Client: I have a nanobody and its target, a transcriptional repressor from Gammaproteobacteria, possibly just one domain. How do they fit together?

Target: MTTPVAKTYDWKQTLRTHGLRATPSTLATLQCLEHASQAMSHDDLTQQLGEQAPDRVTLYRILERLMQVSIVQRYTDSARTQRFALTQLSRTVQ

Starting nanobody: EVQLVESGGGLVQPGGSLRLSCAASGVTSSNNAMGWFRQAPGKGREFVATHITRNGKGRTNYADSVKGRFTISRDNAGNSVYLQMNSLRAEDTAVYYCLFNEYDDDDDDDGDLYWGQGTQVTVSS

The two are predicted to dock like this:
Amino acid sequence: MTTPVAKTYDWKQTLRTHGLRATPSTLATLQCLEHASQAMSHDDLTQQLGEQAPDRVTLYRILERLMQVSIVQRYTDSARTQRFALTQLSRTVQ
Amino acid sequence: EVQLVESGGGLVQPGGSLRLSCAASGVTSSNNAMGWFRQAPGKGREFVATHITRNGKGRTNYADSVKGRFTISRDNAGNSVYLQMNSLRAEDTAVYYCLFNEYDDDDDDDGDLYWGQGTQVTVSS
Repeated sequence: MTTPVAKTYDWKQTLRTHGLRATPSTLATLQCLEHASQAMSHDDLTQQLGEQAPDRVTLYRILERLMQVSIVQRYTDSARTQRFALTQLSRTVQ
Repeated sequence: EVQLVESGGGLVQPGGSLRLSCAASGVTSSNNAMGWFRQAPGKGREFVATHITRNGKGRTNYADSVKGRFTISRDNAGNSVYLQMNSLRAEDTAVYYCLFNEYDDDDDDDGDLYWGQGTQVTVSS
């Protein structure tokens, strides 16, 4: 019995078409957001990425670039924590 | 320190053509992307086309909605990018923004993204 391979977002192609470089850290960040059940804070992303997490400045710059091209959007929760999720537009691409 | 100057927008009838230009100054790396995004009223910024230069090689990418109608190109110096827009439709009406992204020599780091001021394209009879 074979399990069908679920096709997820082609983030490498998406990044390149948007003029961004498909770095390992950027791809990992996008994969975390893709599989998240809710918006993730900076600390959530760092914890999920573990030892492969980029430093805080680099992760913040990754998120900023992704927001500038409308792949990621930012929310503020009731505790004033910044949280990040894929945009609705990026979620409709498979 | 990168600055972008856009031009070429205007009013045109459906089926018409326009050519957008964007000149970059302050560029320090030949490894970069230049391109075009657009934003219609009440919508998010939408990808249109990019031209990416890396290691002396250029690649172009287009949104599906503009393939075959729009052509992105760069001048010989690589600091100006152009968007030839043919067979224009009402749906192409938007503010068009030039994008510049300079790739650093570090494998896991990019420079800042830069945006132009935008140029209005209106397709209406």

Consultant: Every structure and binding change here is computed, not measured. Numbering is sequential along each chain. The nanobody's framework residues F37, F47 and W115 rest against target T17, H18, Q68 and V69. Its aspartate-rich CDR3 runs along the target's G19–R21 loop and forms salt bridges with target R21, R61 and R65. This design is our first baseline.

Client: Is D108Y likely to make the binder stickier toward the target?

Consultant: No, likely much less sticky. Binder D108 hydrogen-bonds to target S25, while the tyrosine mutant has no reliable pose. The ring may not suit this arrangement of CDR3.

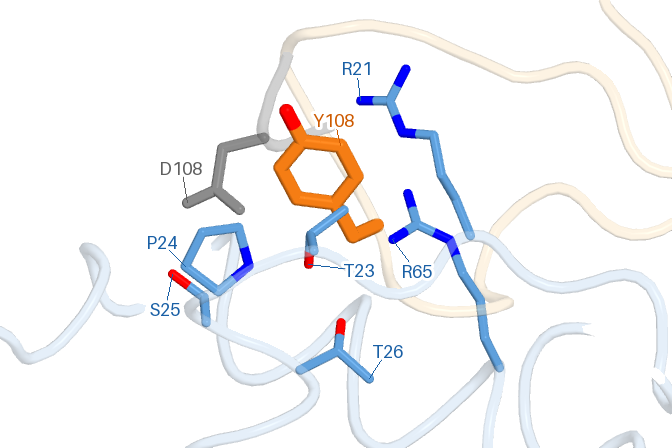
D108Y is overlaid on the baseline pose near target R21, T23 and S25, with old side chains gray, new ones orange and target residues blue. These views use one predicted model apiece and draw its polar contacts as dashes; some don't hold up in repeat predictions, and the text doesn't count them.

Client: Does Y103K/D107K/G111E bind less well than the baseline?

Consultant: Yes, far less well in the prediction. The original residues hydrogen-bond to target G19, R21 and R65, respectively, but the mutant cannot be placed with confidence. Lysines might be repelled by the arginines, though no mutation is isolated.

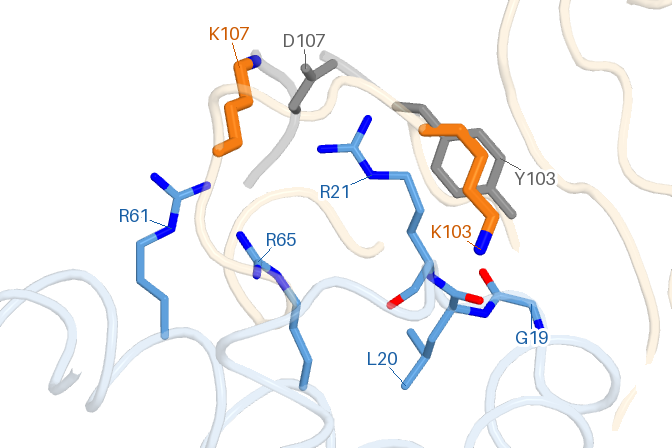
Y103K and D107K are overlaid on the baseline pose near target G19, L20 and R21.

Client: Would A33T/I52N/D110N bind better or worse?

Consultant: Better, by prediction, so it becomes the baseline. Binder T33 still rests on target G19, and N52 replaces packing against target R16 with a hydrogen bond to its backbone. N110 gives up the salt bridge to target R21 but keeps a bond to that backbone and nestles against L20, R21 and R65. The three share the credit.

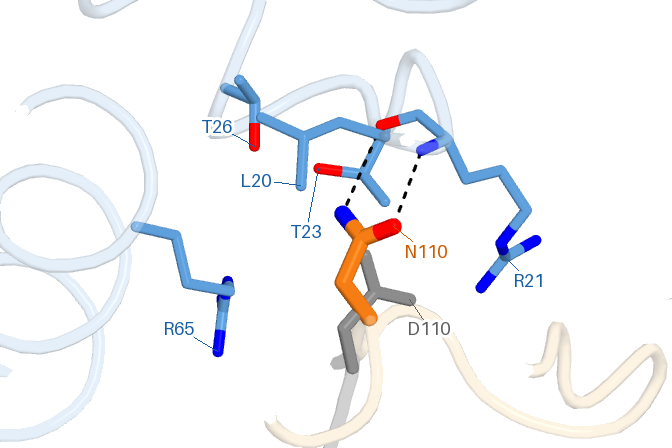
D110N is shown with target L20, R21 and R65.

Client: Is D108G/N110Y/G111D likely to be stickier?

Consultant: No, likely far less sticky, with no dependable pose. Binder D108 and G111 only graze the target in this baseline, but N110 is closely fitted. Replacing it while moving a flexible glycine may reshape CDR3.

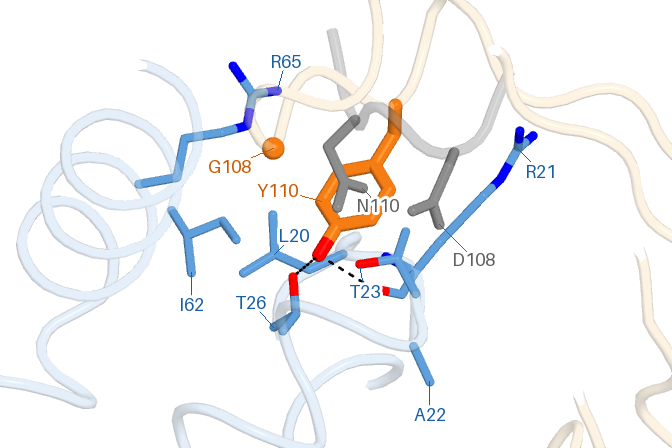
N110Y and D108G are shown with target L20, R21, T23 and R65.

Client: Does Y103R bind less well?

Consultant: Yes, it is predicted to bind much less well. Binder Y103 bonds to the backbone of target G19 and lies against R21. The mutant's placement is uncertain, perhaps because this loop arrangement brings two positive charges together.

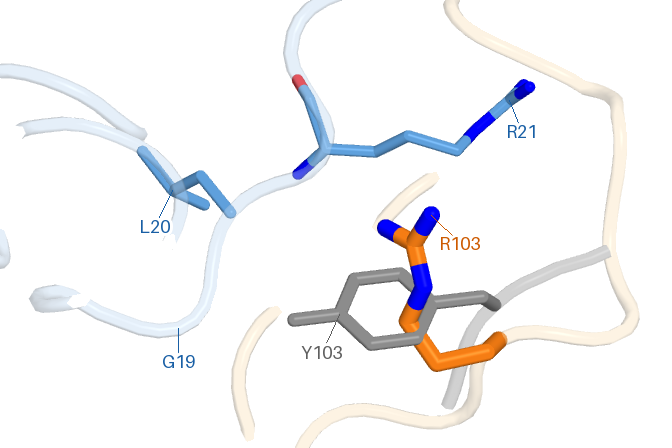
Y103R is overlaid on the baseline pose beside target G19, L20 and R21.

Client: Would D108Y bind better or worse on this baseline?

Consultant: Far worse, the model says, again without a trustworthy pose. Binder D108 now only brushes target R21 and T23, so lost contacts hardly explain it.

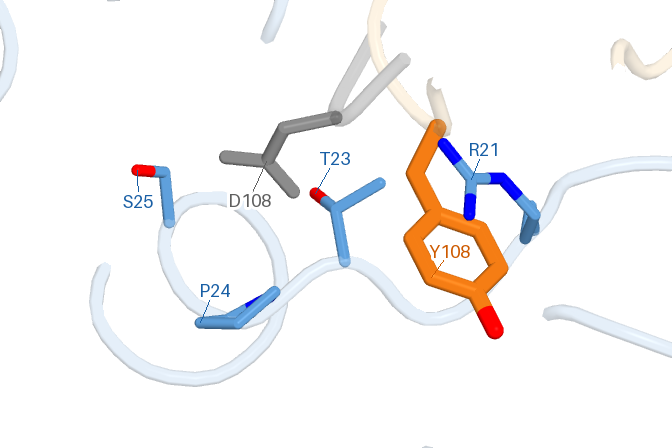
D108Y is overlaid on the baseline pose near target R21, T23 and S25.

Client: Is Y103F/N110S likely to be stickier?

Consultant: No, likely about the same, so the baseline stays. Binder F103 keeps the packing on target R21 but loses the bond to G19, and S110 makes little contact. Binder D109 picks up target T23 and T58, which may compensate.

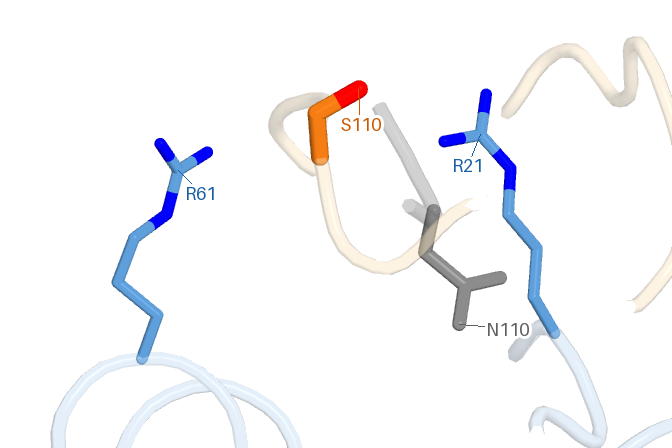
N110S is shown near target R21 and R61, with the old binder overlaid on the new pose.

Client: Does Y103A/D108E/N110G bind less well?

Consultant: No, about as well in the model, and we keep the baseline. Binder A103 nearly loses touch with target R21, while G110 holds it through a backbone bond. E108 bonds to target T23 and S25, and D109 gains a backbone bond to R65. CDR3 seems able to trade one grip for another.

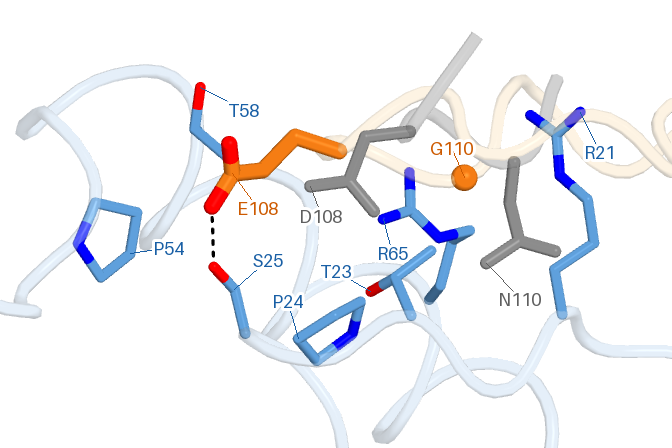
N110G and D108E are shown with target R21, T23 and S25.

Client: Would N52T/N101M/D104G bind better or worse?

Consultant: Much worse, as predicted, and no convincing pose emerges. Binder N52 and N101 bond to the backbone of target R16 and G19, whereas D104 contributes little contact. Methionine cannot replace an amide's hydrogen bond, a plausible but unisolated cause.

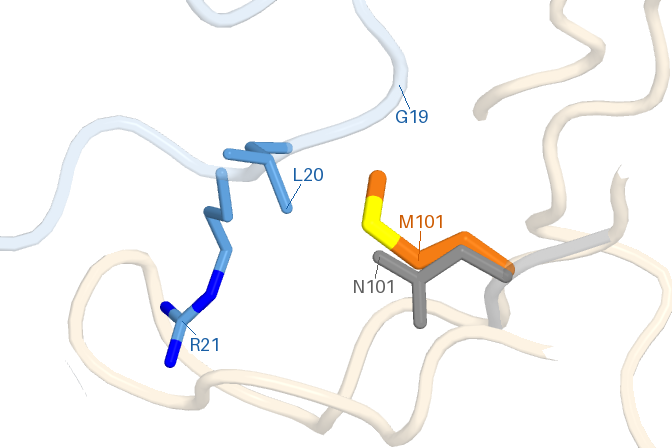
N101M is overlaid on the baseline pose beside target G19, L20 and R21.

Client: Is R59E likely to be stickier?

Consultant: Yes, likely stickier, and it becomes the baseline. Binder R59, in CDR2, has no lasting target contact. Glutamate lies against target R16 and forms a salt bridge with it. As this is the only mutation, complementary charge is a persuasive explanation.

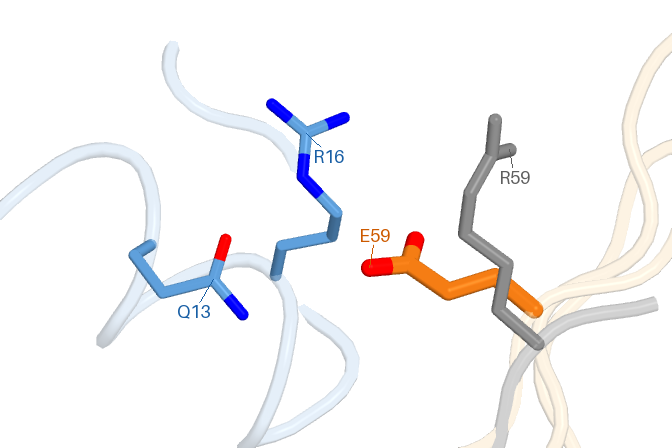
R59E is shown with target Q13 and R16.

Client: Does D107R/D108L/N110Y bind less well?

Consultant: Yes, less well by prediction. Binder 107 exchanges a backbone bond to target R21 for a positive charge close to that arginine. L108 only skims target T23, and Y110 keeps packing on R65 but loses the asparagine's hydrogen bonds. Repulsion and lost bonds may both matter.

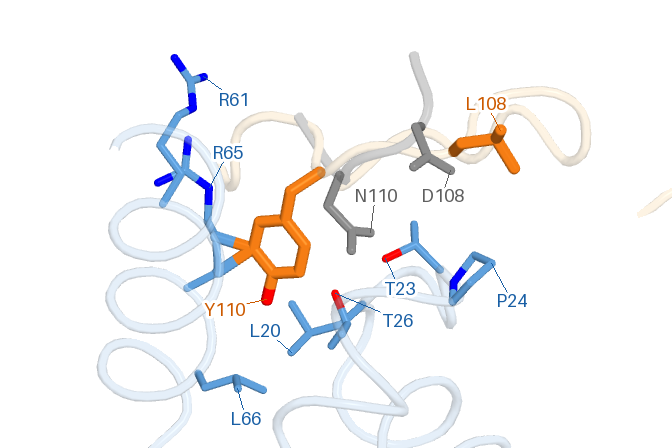
N110Y and D108L are shown with target L20, T23 and R65.

Client: Would E59W/G111Q/L113Y bind better or worse?

Consultant: Far worse in the prediction, with no credible pose. Tryptophan cannot keep the salt bridge to target R16. Larger side chains may also disturb binder G111's backbone bond to target R65 and L113's fit against L20, R65 and Q68.

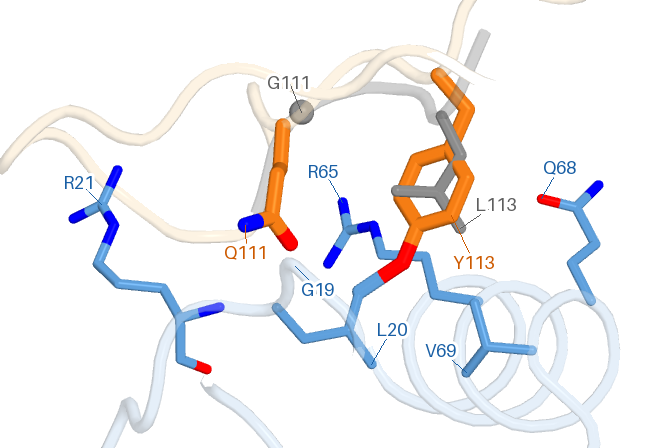
L113Y and G111Q are overlaid on the baseline pose near target L20, R65 and Q68.

Client: Is N52E/D108S/D112Q likely to be stickier?

Consultant: No, likely about unchanged, so it is not adopted. Binder E52 swaps a bond to target R16's backbone for a salt bridge, while Q112 loses one with target R61. S108 remains peripheral, and binder R54 approaches the like-charged target R16. Gains and losses may cancel.

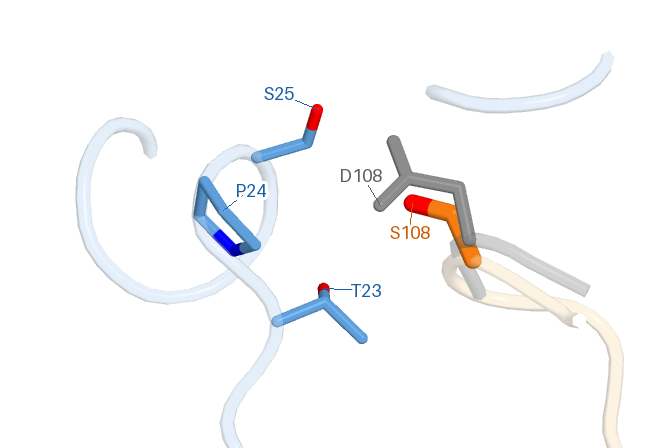
D108S is shown with target T23, P24 and S25.

Client: Does R54F/D108N bind less well?

Consultant: No, it is predicted to bind better and becomes the baseline. Binder R54 has no stable contact, whereas phenylalanine packs against target R21. N108 stays marginal, and binder D107 loses its backbone bond to R21. Aromatic rings suit arginine's flat face, though either mutation could contribute.

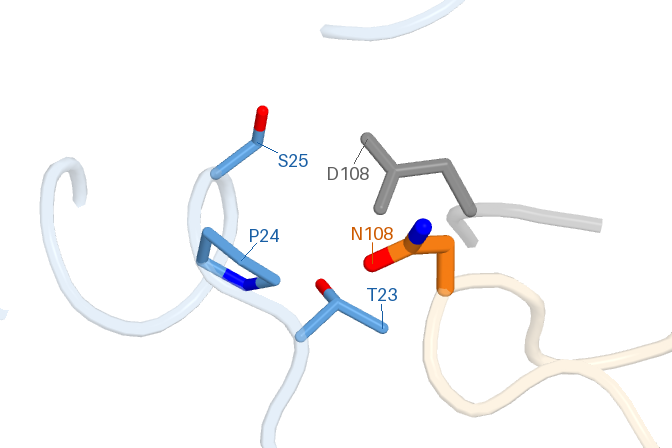
D108N is shown with target T23, P24 and S25.

Client: Would N52F/F54K/L113P bind better or worse?

Consultant: Much worse, according to the model. Binder F52 replaces its hydrogen bond to target R16 with packing, K54 brings positive charge near R16, and P113 abandons target L20, R65 and Q68. The binder shifts, and despite some new contacts, its framework loses hold of target T17 and H18.

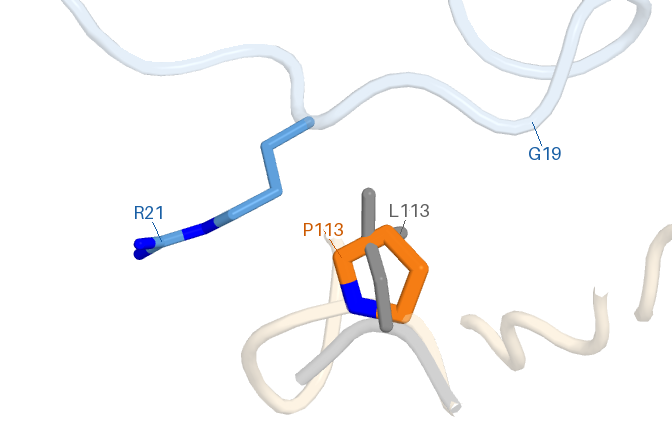
L113P is shown near target G19 and R21, with the old binder overlaid on the new pose.

Client: Is L99R/G111L likely to be stickier?

Consultant: No, likely far less sticky, and its pose is unresolved. Binder L99 only grazes target H18, while G111's backbone bonds to target R65. Added positive charge or crowding at 111 could be responsible.

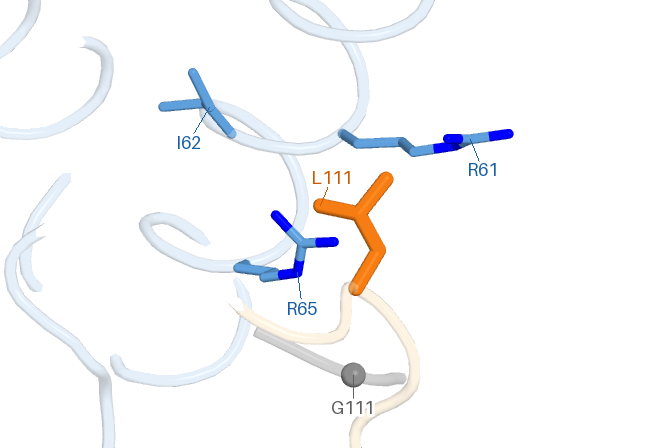
G111L is overlaid on the baseline pose near target R61, I62 and R65.

Client: Does Y103R bind less well on the present baseline?

Consultant: Yes, the prediction is weaker binding. Binder 103 trades packing on target R21 for a bond to L20's backbone, and N110 loses its backbone bond to target R65. The new bond apparently falls short of compensating.

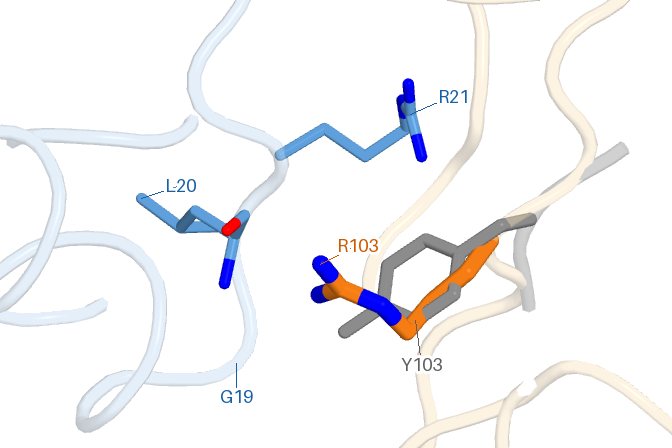
Y103R is shown with target G19, L20 and R21.

Client: Would Y103R/N108Y/G111S bind better or worse?

Consultant: Better in the prediction, making it the baseline. Binder R103 keeps the packing on target R21 and adds hydrogen bonds to G19, L20 and R21. Y108, replacing a marginal asparagine, packs on target R21 and T23 and bonds to R21 and R65. S111 preserves the backbone bond to target R65, though N110 loses its own. Arginine at 103 and tyrosine at 108 each fare poorly alone on earlier baselines, so they seem to depend on their surroundings. Serine's role is not isolated.

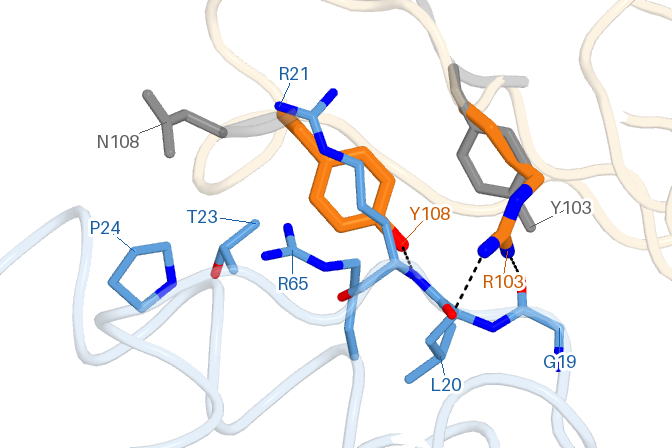
Y103R and N108Y are shown with target G19, L20, R21, T23 and R65.

Client: Which design is best overall?

Consultant: That one, carrying A33T/I52N/R54F/R59E/Y103R/D108Y/D110N/G111S relative to the start. Its modelled interface is confident, and its predicted binding is far better than the starting nanobody's.

Final nanobody: EVQLVESGGGLVQPGGSLRLSCAASGVTSSNNTMGWFRQAPGKGREFVATHNTFNGKGETNYADSVKGRFTISRDNAGNSVYLQMNSLRAEDTAVYYCLFNERDDDDYDNSDLYWGQGTQVTVSS

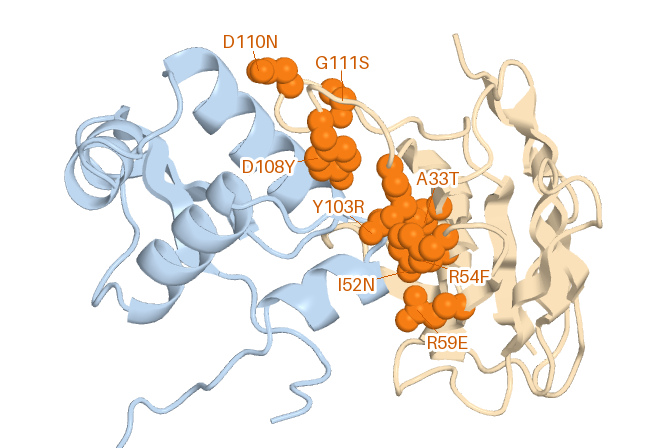
The final complex has the target in pale blue, the binder in pale orange and side chains that differ from the start as orange spheres.

Client: So what does this target want from a binder?

Consultant: The predictions favor acidic and aromatic partners for its arginines, plus hydrogen bonds to its backbone. Around target R16, that means an acid at binder 59, the best isolated gain, with polar N52 and aromatic F54, which ends up against R16. Along target G19–T23, they favor N101's amide and the combination of R103 and Y108.

On the target's helical side, binder D109 and D112 pair with R65 and R61, and N110 bonds to T58. Position 111 seems to want a small residue, although larger ones appear only alongside other mutations. Hydrophobic F37, F47, L113 and W115 cover target T17, H18, L20, Q68 and V69.

The predictions generally disfavor positive charge near target R16 or R21 without compensating bonds, and combinations that remove binder N101, E59 or L113. Within CDR3, judge mutations together, since a residue that is unfavorable alone can fit once its neighbors change.